Editing a nanobody against a CheY-like receiver domain

The target was a CheY-like response regulator receiver domain from Alphaproteobacteria. Its binding site lay mostly on two helical stretches and the adjoining loops, where hydrophobic side chains sat among threonines and a few charged residues.

Target sequence: MLSGSCVLVVEDDPLIAMVICDNVESVGGTVAGPFSTVGEALTFLTQAKIDAAIVDANLRDRDVTPLALFLMETAIPFIVYSAAGLPPELHAQHPDLPLVMKPGKPLERLFALLRNGATDAL

Starting nanobody (VHH) sequence: ELQLVESGGGLVQAGGSLTVSCAASGRPVSEFILGWSRQAPGKERELVAVIFRRGALDYADTVKGRFTISRDNAKNTLYLQMNSLKPEDTAMYYCAAIIRERELIIYWGQGTQVTVSG

A model of the two together, with the target as the first chain:
Amino acid sequence: MLSGSCVLVVEDDPLIAMVICDNVESVGGTVAGPFSTVGEALTFLTQAKIDAAIVDANLRDRDVTPLALFLMETAIPFIVYSAAGLPPELHAQHPDLPLVMKPGKPLERLFALLRNGATDAL
Amino acid sequence: ELQLVESGGGLVQAGGSLTVSCAASGRPVSEFILGWSRQAPGKERELVAVIFRRGALDYADTVKGRFTISRDNAKNTLYLQMNSLKPEDTAMYYCAAIIRERELIIYWGQGTQVTVSG
Repeated sequence: MLSGSCVLVVEDDPLIAMVICDNVESVGGTVAGPFSTVGEALTFLTQAKIDAAIVDANLRDRDVTPLALFLMETAIPFIVYSAAGLPPELHAQHPDLPLVMKPGKPLERLFALLRNGATDAL
Repeated sequence: ELQLVESGGGLVQAGGSLTVSCAASGRPVSEFILGWSRQAPGKERELVAVIFRRGALDYADTVKGRFTISRDNAKNTLYLQMNSLKPEDTAMYYCAAIIRERELIIYWGQGTQVTVSG
């Protein structure tokens, strides 16, 4: 479960952000954010620890690329939740990044990513 | 253990330029994500520039085009070149080094004051 886990939510649509935050809290997680910009999220990440992230591919200030690089370089699991897919250059360099197309279920995918192999094996 | 010491802050006239430096000791800067944050009195700290381990760069919109982050691995030093300075750039500037080992570790310097008059 996500009980005690902190999930970063970066999403510029306030209704989508509210749904994601409600879903995280409903399974015992806590929400960092929600943030609507890459800049806010990166500033937060220099000051606090998180366990996982759900991030939009395009934010109010710029696309997700620098945030994805941060999450990859710090080994934080994350799902990109997008209406249009990954930014082209990010996709070319990292085609295996976990992507959920809107209106999918990014938290269920994140949970499966974190727990699926270990949980199934038990 | 990593230690970070900023230098090069001072008073500068609006429209002017200044470079601040962050000397690192204890570990190579190439192991870290490196960044500059700033904090003006009464405001929250803001990340203004970052250089990732493989060299990708990112800037806050408020400084993009005016500030340049760079690192010199041989000198173990991080730089922030600030051009076209504005009074709103007045802040204490901190360098940061971020690494994931068992957990995320963030090292901060003590800061260097940049004051932009005019």

Numbering ran sequentially along each chain, with no antibody scheme. One target helix carried L42, T43 and T46, the other carried P66, L69, F70, E73 and T74, and loops supplied K49, R62 and A75. All structures and outcomes were computed rather than measured. Each variant was made from, and compared with, the best design so far, called the parent.

1. D58V replaced a CDR2 aspartate that formed a salt bridge with target R62 and rested against P66. Introduced into this binder, it was a large setback for predicted binding. The variant could not be placed reliably on the target. A short, nonpolar valine probably gave up the charge pair without supplying a substitute.

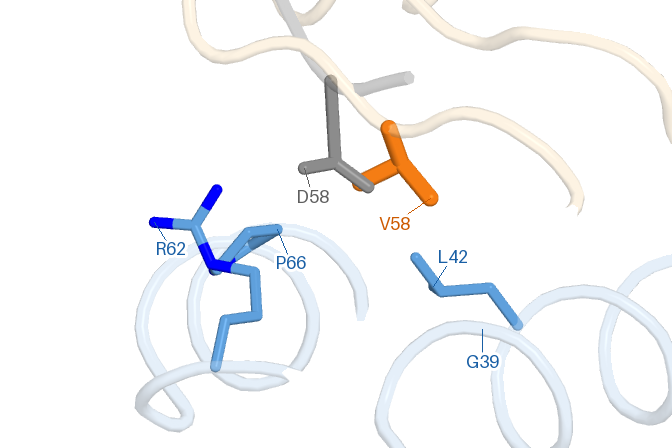
D58V is shown with the old side chain in gray, the new one in orange, and target G39, L42, R62 and P66 in blue. Only one of the repeated predictions is pictured each time, with dashes for its possible hydrogen bonds; a bond that most other predictions lack is treated as absent in the text.

2. E103D shortened a CDR3 glutamate that paired with target K49. The mutation spared predicted affinity, and the parent was kept. The aspartate only grazed K49, which suggested that this salt bridge contributed little.

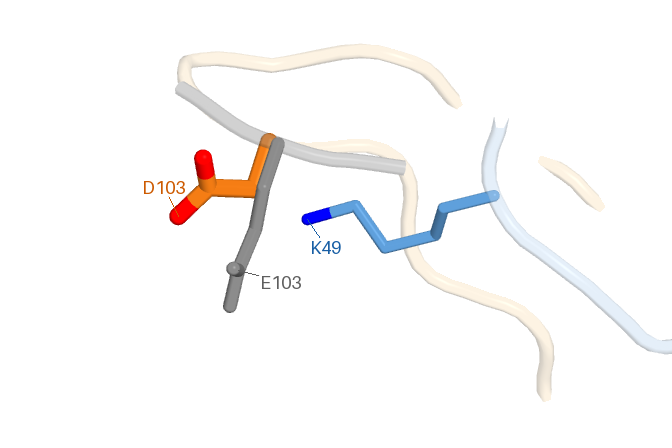
E103D is shown beside target K49.

3. L104M changed a CDR3 leucine that lay against target T74. The thing to know about this edit was that it strengthened the modelled interaction, and the variant became the parent. Methionine kept T74 and also reached target F70. Its longer, unbranched side chain probably covered more of this hydrophobic patch.

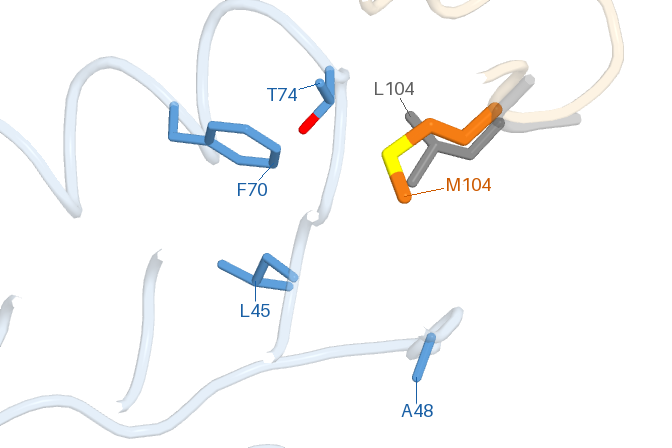
L104M is shown with target L45, A48, F70 and T74.

4. R100Y replaced a CDR3 arginine that leaned on target T74 and hydrogen-bonded to its backbone. In this binder, the edit was a major setback for predicted binding. Tyrosine touched target T74 and A75 but made no hydrogen bond, and binder R53 lost its bond to the backbone of target E73. The rigid ring apparently could not place a donor where arginine had.

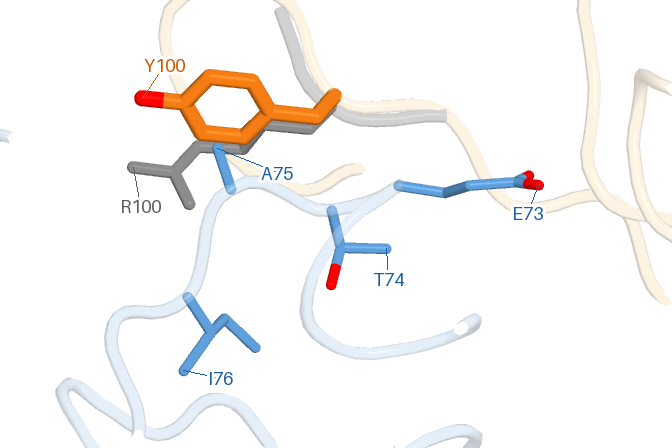
R100Y is shown with target E73, T74, A75 and I76.

5. I33A trimmed a CDR1 isoleucine that sat against target F70 and E73. The mutation severely compromised predicted affinity. No dependable arrangement of the complex emerged, perhaps because a lone methyl group left too much of the F70 ring uncovered.

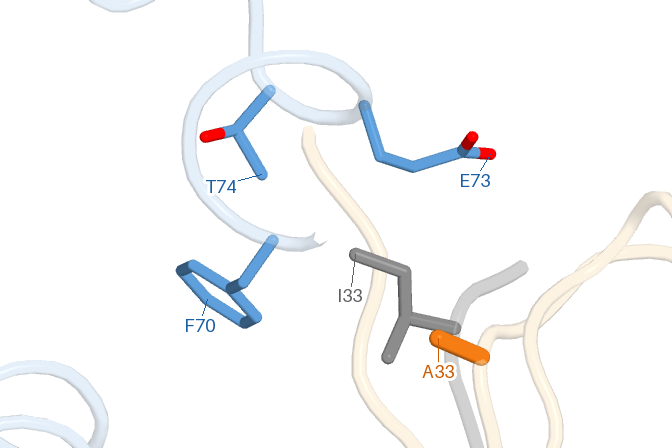
I33A is shown with target F70, E73 and T74.

6. I33M exchanged the same isoleucine, the neighbour of target F70 and E73, for methionine. It left the modelled interaction essentially alone and was not carried forward. Methionine kept only the F70 contact, while binder R100 gained one with target A75 and binder R53 lost its bond to the E73 backbone. Hydrophobic bulk against F70 seemed to be the main requirement. Losing the R53 bond was tolerated here, so that loss alone was unlikely to explain R100Y.

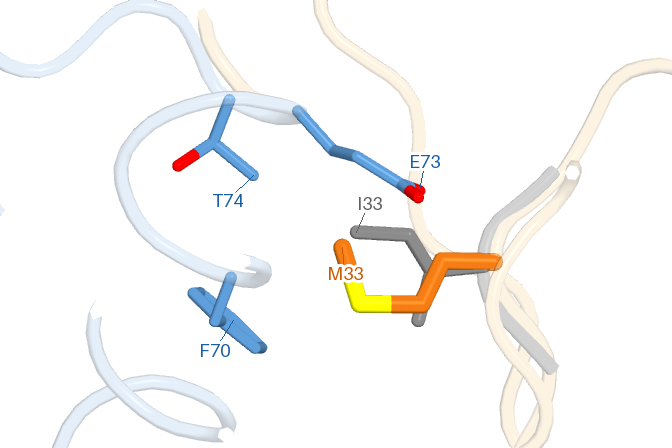
I33M is shown with target F70, E73 and T74.

7. R100W put tryptophan in place of the arginine bonded to the backbone of target T74. Introduced into this binder, it was a large setback for computed binding. The model found no trustworthy placement for the variant. Tryptophan can donate a hydrogen bond, but its bulky ring probably lacked arginine's flexible reach.

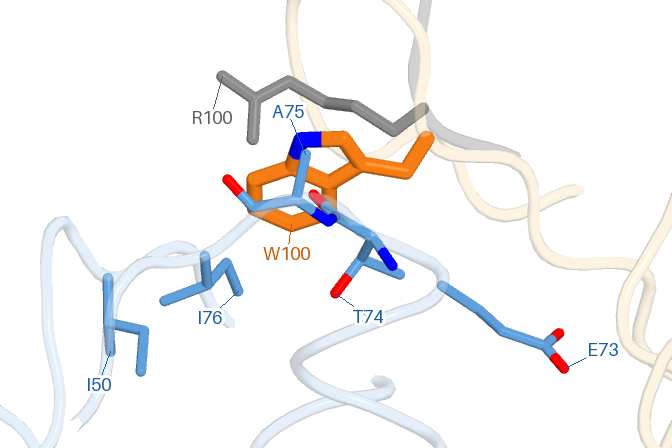
R100W is laid onto the parent's pose, near target E73, T74, A75 and I76.

8. I106T changed a CDR3 isoleucine that rested on target T46. The mutation greatly boosted predicted affinity, and it joined L104M in the parent. Threonine hydrogen-bonded to the T46 backbone, and binder D58 added close packing to its salt bridge with target R62. Threonine is branched like isoleucine but smaller and bears a hydroxyl, which probably suited the polar backbone at this spot.

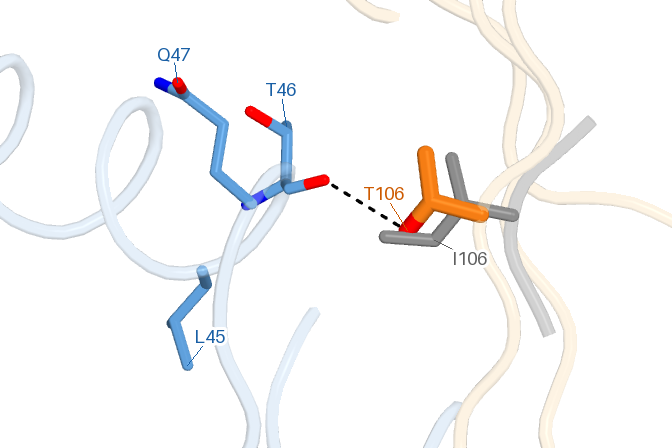
I106T is shown with target L45, T46 and Q47.

9. T106Q lengthened that new threonine, which was bonded to the backbone of target T46. The thing to know about this edit was that it weakened the modelled interaction, so threonine stayed. Glutamine lay against T46 and bonded to the backbone of target A48 instead. Binder I98 also reached T46, and binder M104 gained a backbone hydrogen bond with target K49. These added contacts did not explain the decline, although fixing a longer, more flexible side chain in place may have carried a cost.

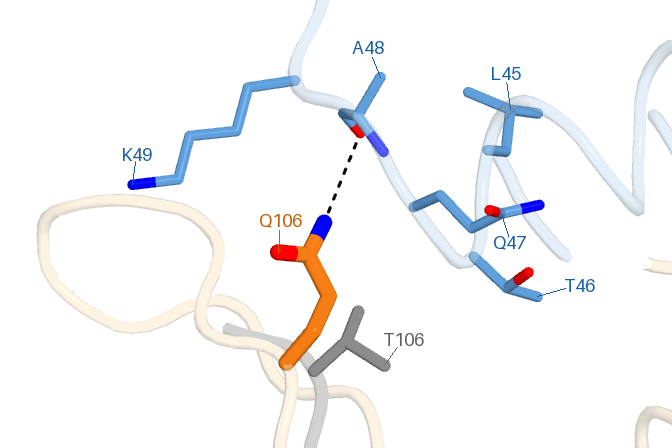
T106Q is shown with target T46, Q47, A48 and K49.

10. R100I replaced the arginine that, in this parent, touched target T74 and bonded to the backbones of both T74 and A75. The edit was a severe setback for predicted binding. The variant's position on the target was uncertain. Isoleucine has no side-chain donor, so loss of those bonds was a plausible cause.

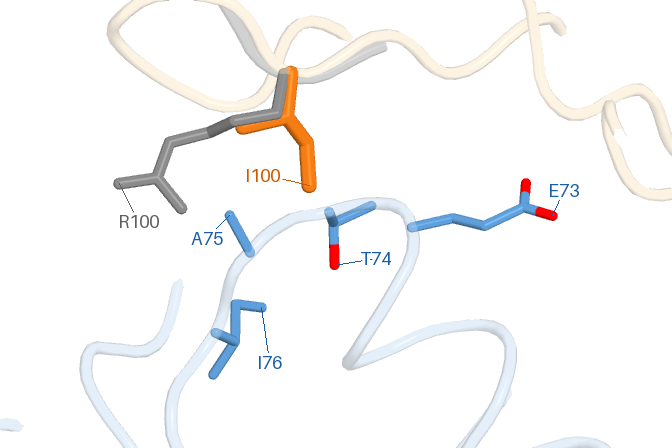
R100I is laid onto the parent's pose, near target E73, T74, A75 and I76.

11. D58Y swapped out the aspartate that paired with target R62 and pressed against both R62 and P66. The mutation spared predicted affinity, and the parent was retained. Tyrosine lost the salt bridge but lay against target L42 and P66. Elsewhere, binder E103 touched target K49, and binder K64 came near the like charge of R62. By reaching L42, the large ring may have made up for the missing charge pair.

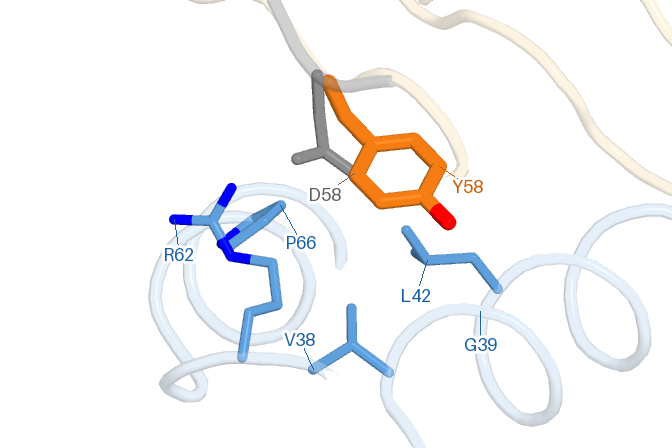
D58Y is shown with target V38, G39, L42, R62 and P66.

12. I33H placed histidine where isoleucine had met target F70 and E73. It sharply weakened the modelled interaction. The nanobody adopted a different pose, with histidine touching target M18 and D22 and hydrogen-bonding to D22. The polar ring was probably a poor partner for F70, and its new contacts lay outside the original site.

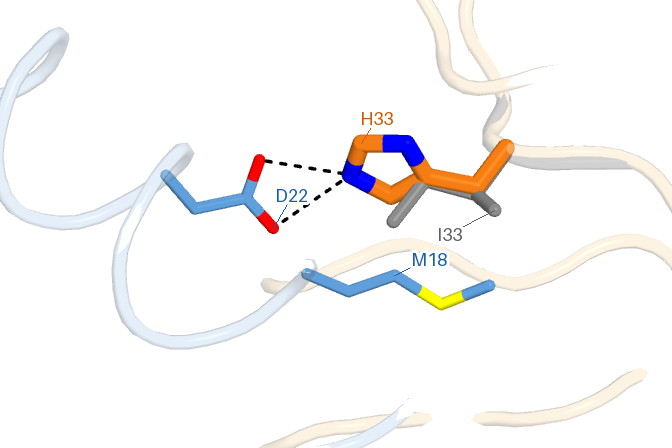
I33H is shown near target M18 and D22, with the parent laid onto the variant's pose.

13. R100W was made in the parent that now carried T106, replacing the arginine bonded to the backbones of target T74 and A75. Introduced into this binder, it was again a large setback for predicted binding. No reliable complex emerged, suggesting that the gain at position 106 had not made the arginine dispensable.

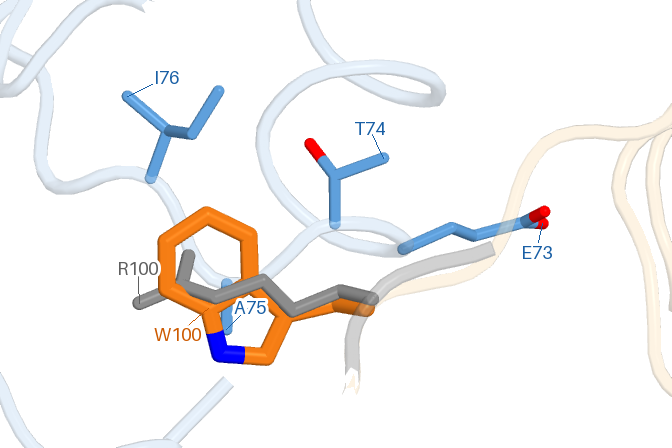
R100W is shown with target E73, T74, A75 and I76.

14. F52A removed a CDR2 aromatic ring that nestled among target P66, L69, F70 and E73. The mutation badly compromised predicted affinity. The model could not settle on a binding mode, probably because alanine was too small to cover this largely hydrophobic helix face.

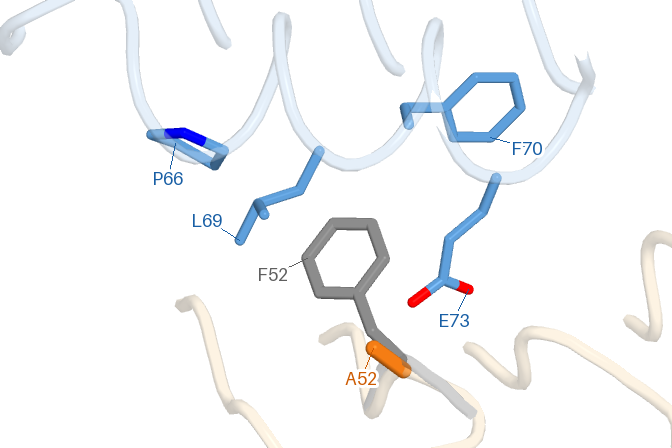
F52A is laid onto the parent's pose, near target P66, L69, F70 and E73.

15. D58A cut back the aspartate that paired with target R62 and touched P66. The thing to know about this edit was that it greatly weakened the modelled interaction. Alanine kept only P66. Taken with valine and tyrosine, this suggested that the position needed either the salt bridge or enough size to reach target L42.

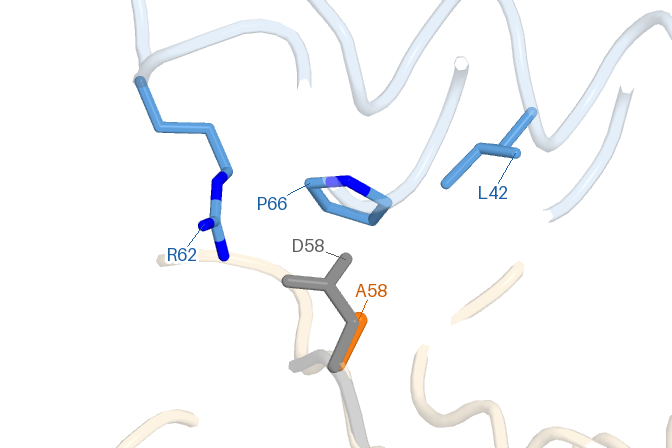
D58A is shown with target L42, R62 and P66.

16. F52M substituted methionine for the ring lying against target P66, L69, F70 and E73. Introduced into this binder, it was an improvement for predicted binding, and the variant became the parent. Methionine gave up P66 but kept the other partners, and binder R54 gained a backbone hydrogen bond with target E73. A flexible hydrophobic chain may have preserved the packing that alanine could not, while letting CDR2 settle against the helix.

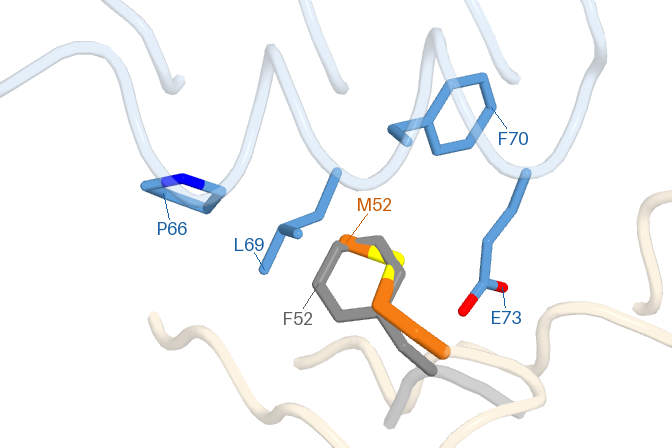
F52M is shown with target P66, L69, F70 and E73.

17. R100L put leucine in place of the arginine that held the backbones of target T74 and A75. The mutation heavily compromised predicted affinity. The variant had no convincing placement on the target. Leucine could mimic arginine's carbon stem but not its hydrogen-bonding tip, which seemed to be the essential part.

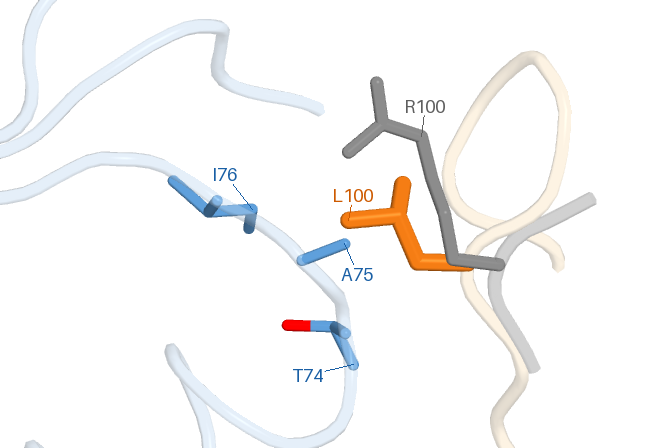
R100L is laid onto the parent's pose, near target T74, A75 and I76.

The best design overall was F52M+L104M+I106T. It was predicted to bind far better than the starting nanobody, and its interface was modelled with confidence.

Final sequence: ELQLVESGGGLVQAGGSLTVSCAASGRPVSEFILGWSRQAPGKERELVAVIMRRGALDYADTVKGRFTISRDNAKNTLYLQMNSLKPEDTAMYYCAAIIREREMITYWGQGTQVTVSG

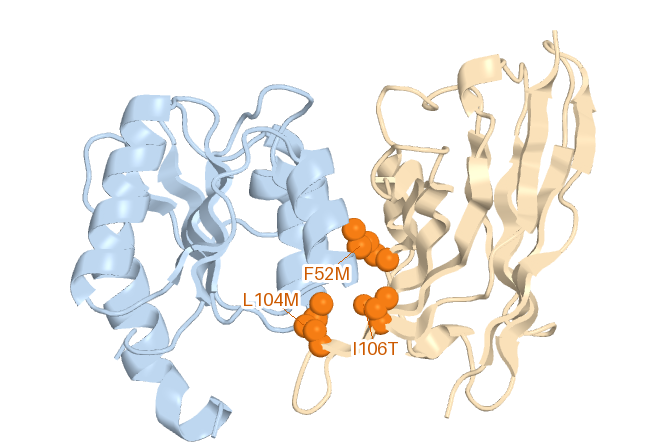
The final complex is shown with the target in pale blue, the binder in pale orange, and the side chains of F52M+L104M+I106T as orange spheres.

The predictions favored a binder that surrounded target F70 with sizeable hydrophobic side chains: isoleucine or methionine at binder position 33, and methionine at 52 and 104. Around that patch, they favored hydrogen bonds to the target backbone, from arginine at 100 to T74 and A75, and from threonine at 106 to T46. Position 58 suited either aspartate paired with target R62 or tyrosine reaching L42, whereas the salt bridge from 103 seemed to matter little. Binder framework residues L47 and W108 also lay against target T46, and binder R53, R54 and Y59 made backbone hydrogen bonds, but none of these was edited.

The predictions disfavored alanine at 33 or 52, histidine at 33, small nonpolar residues at 58, glutamine in place of threonine at 106, and every aromatic or aliphatic replacement tried for R100.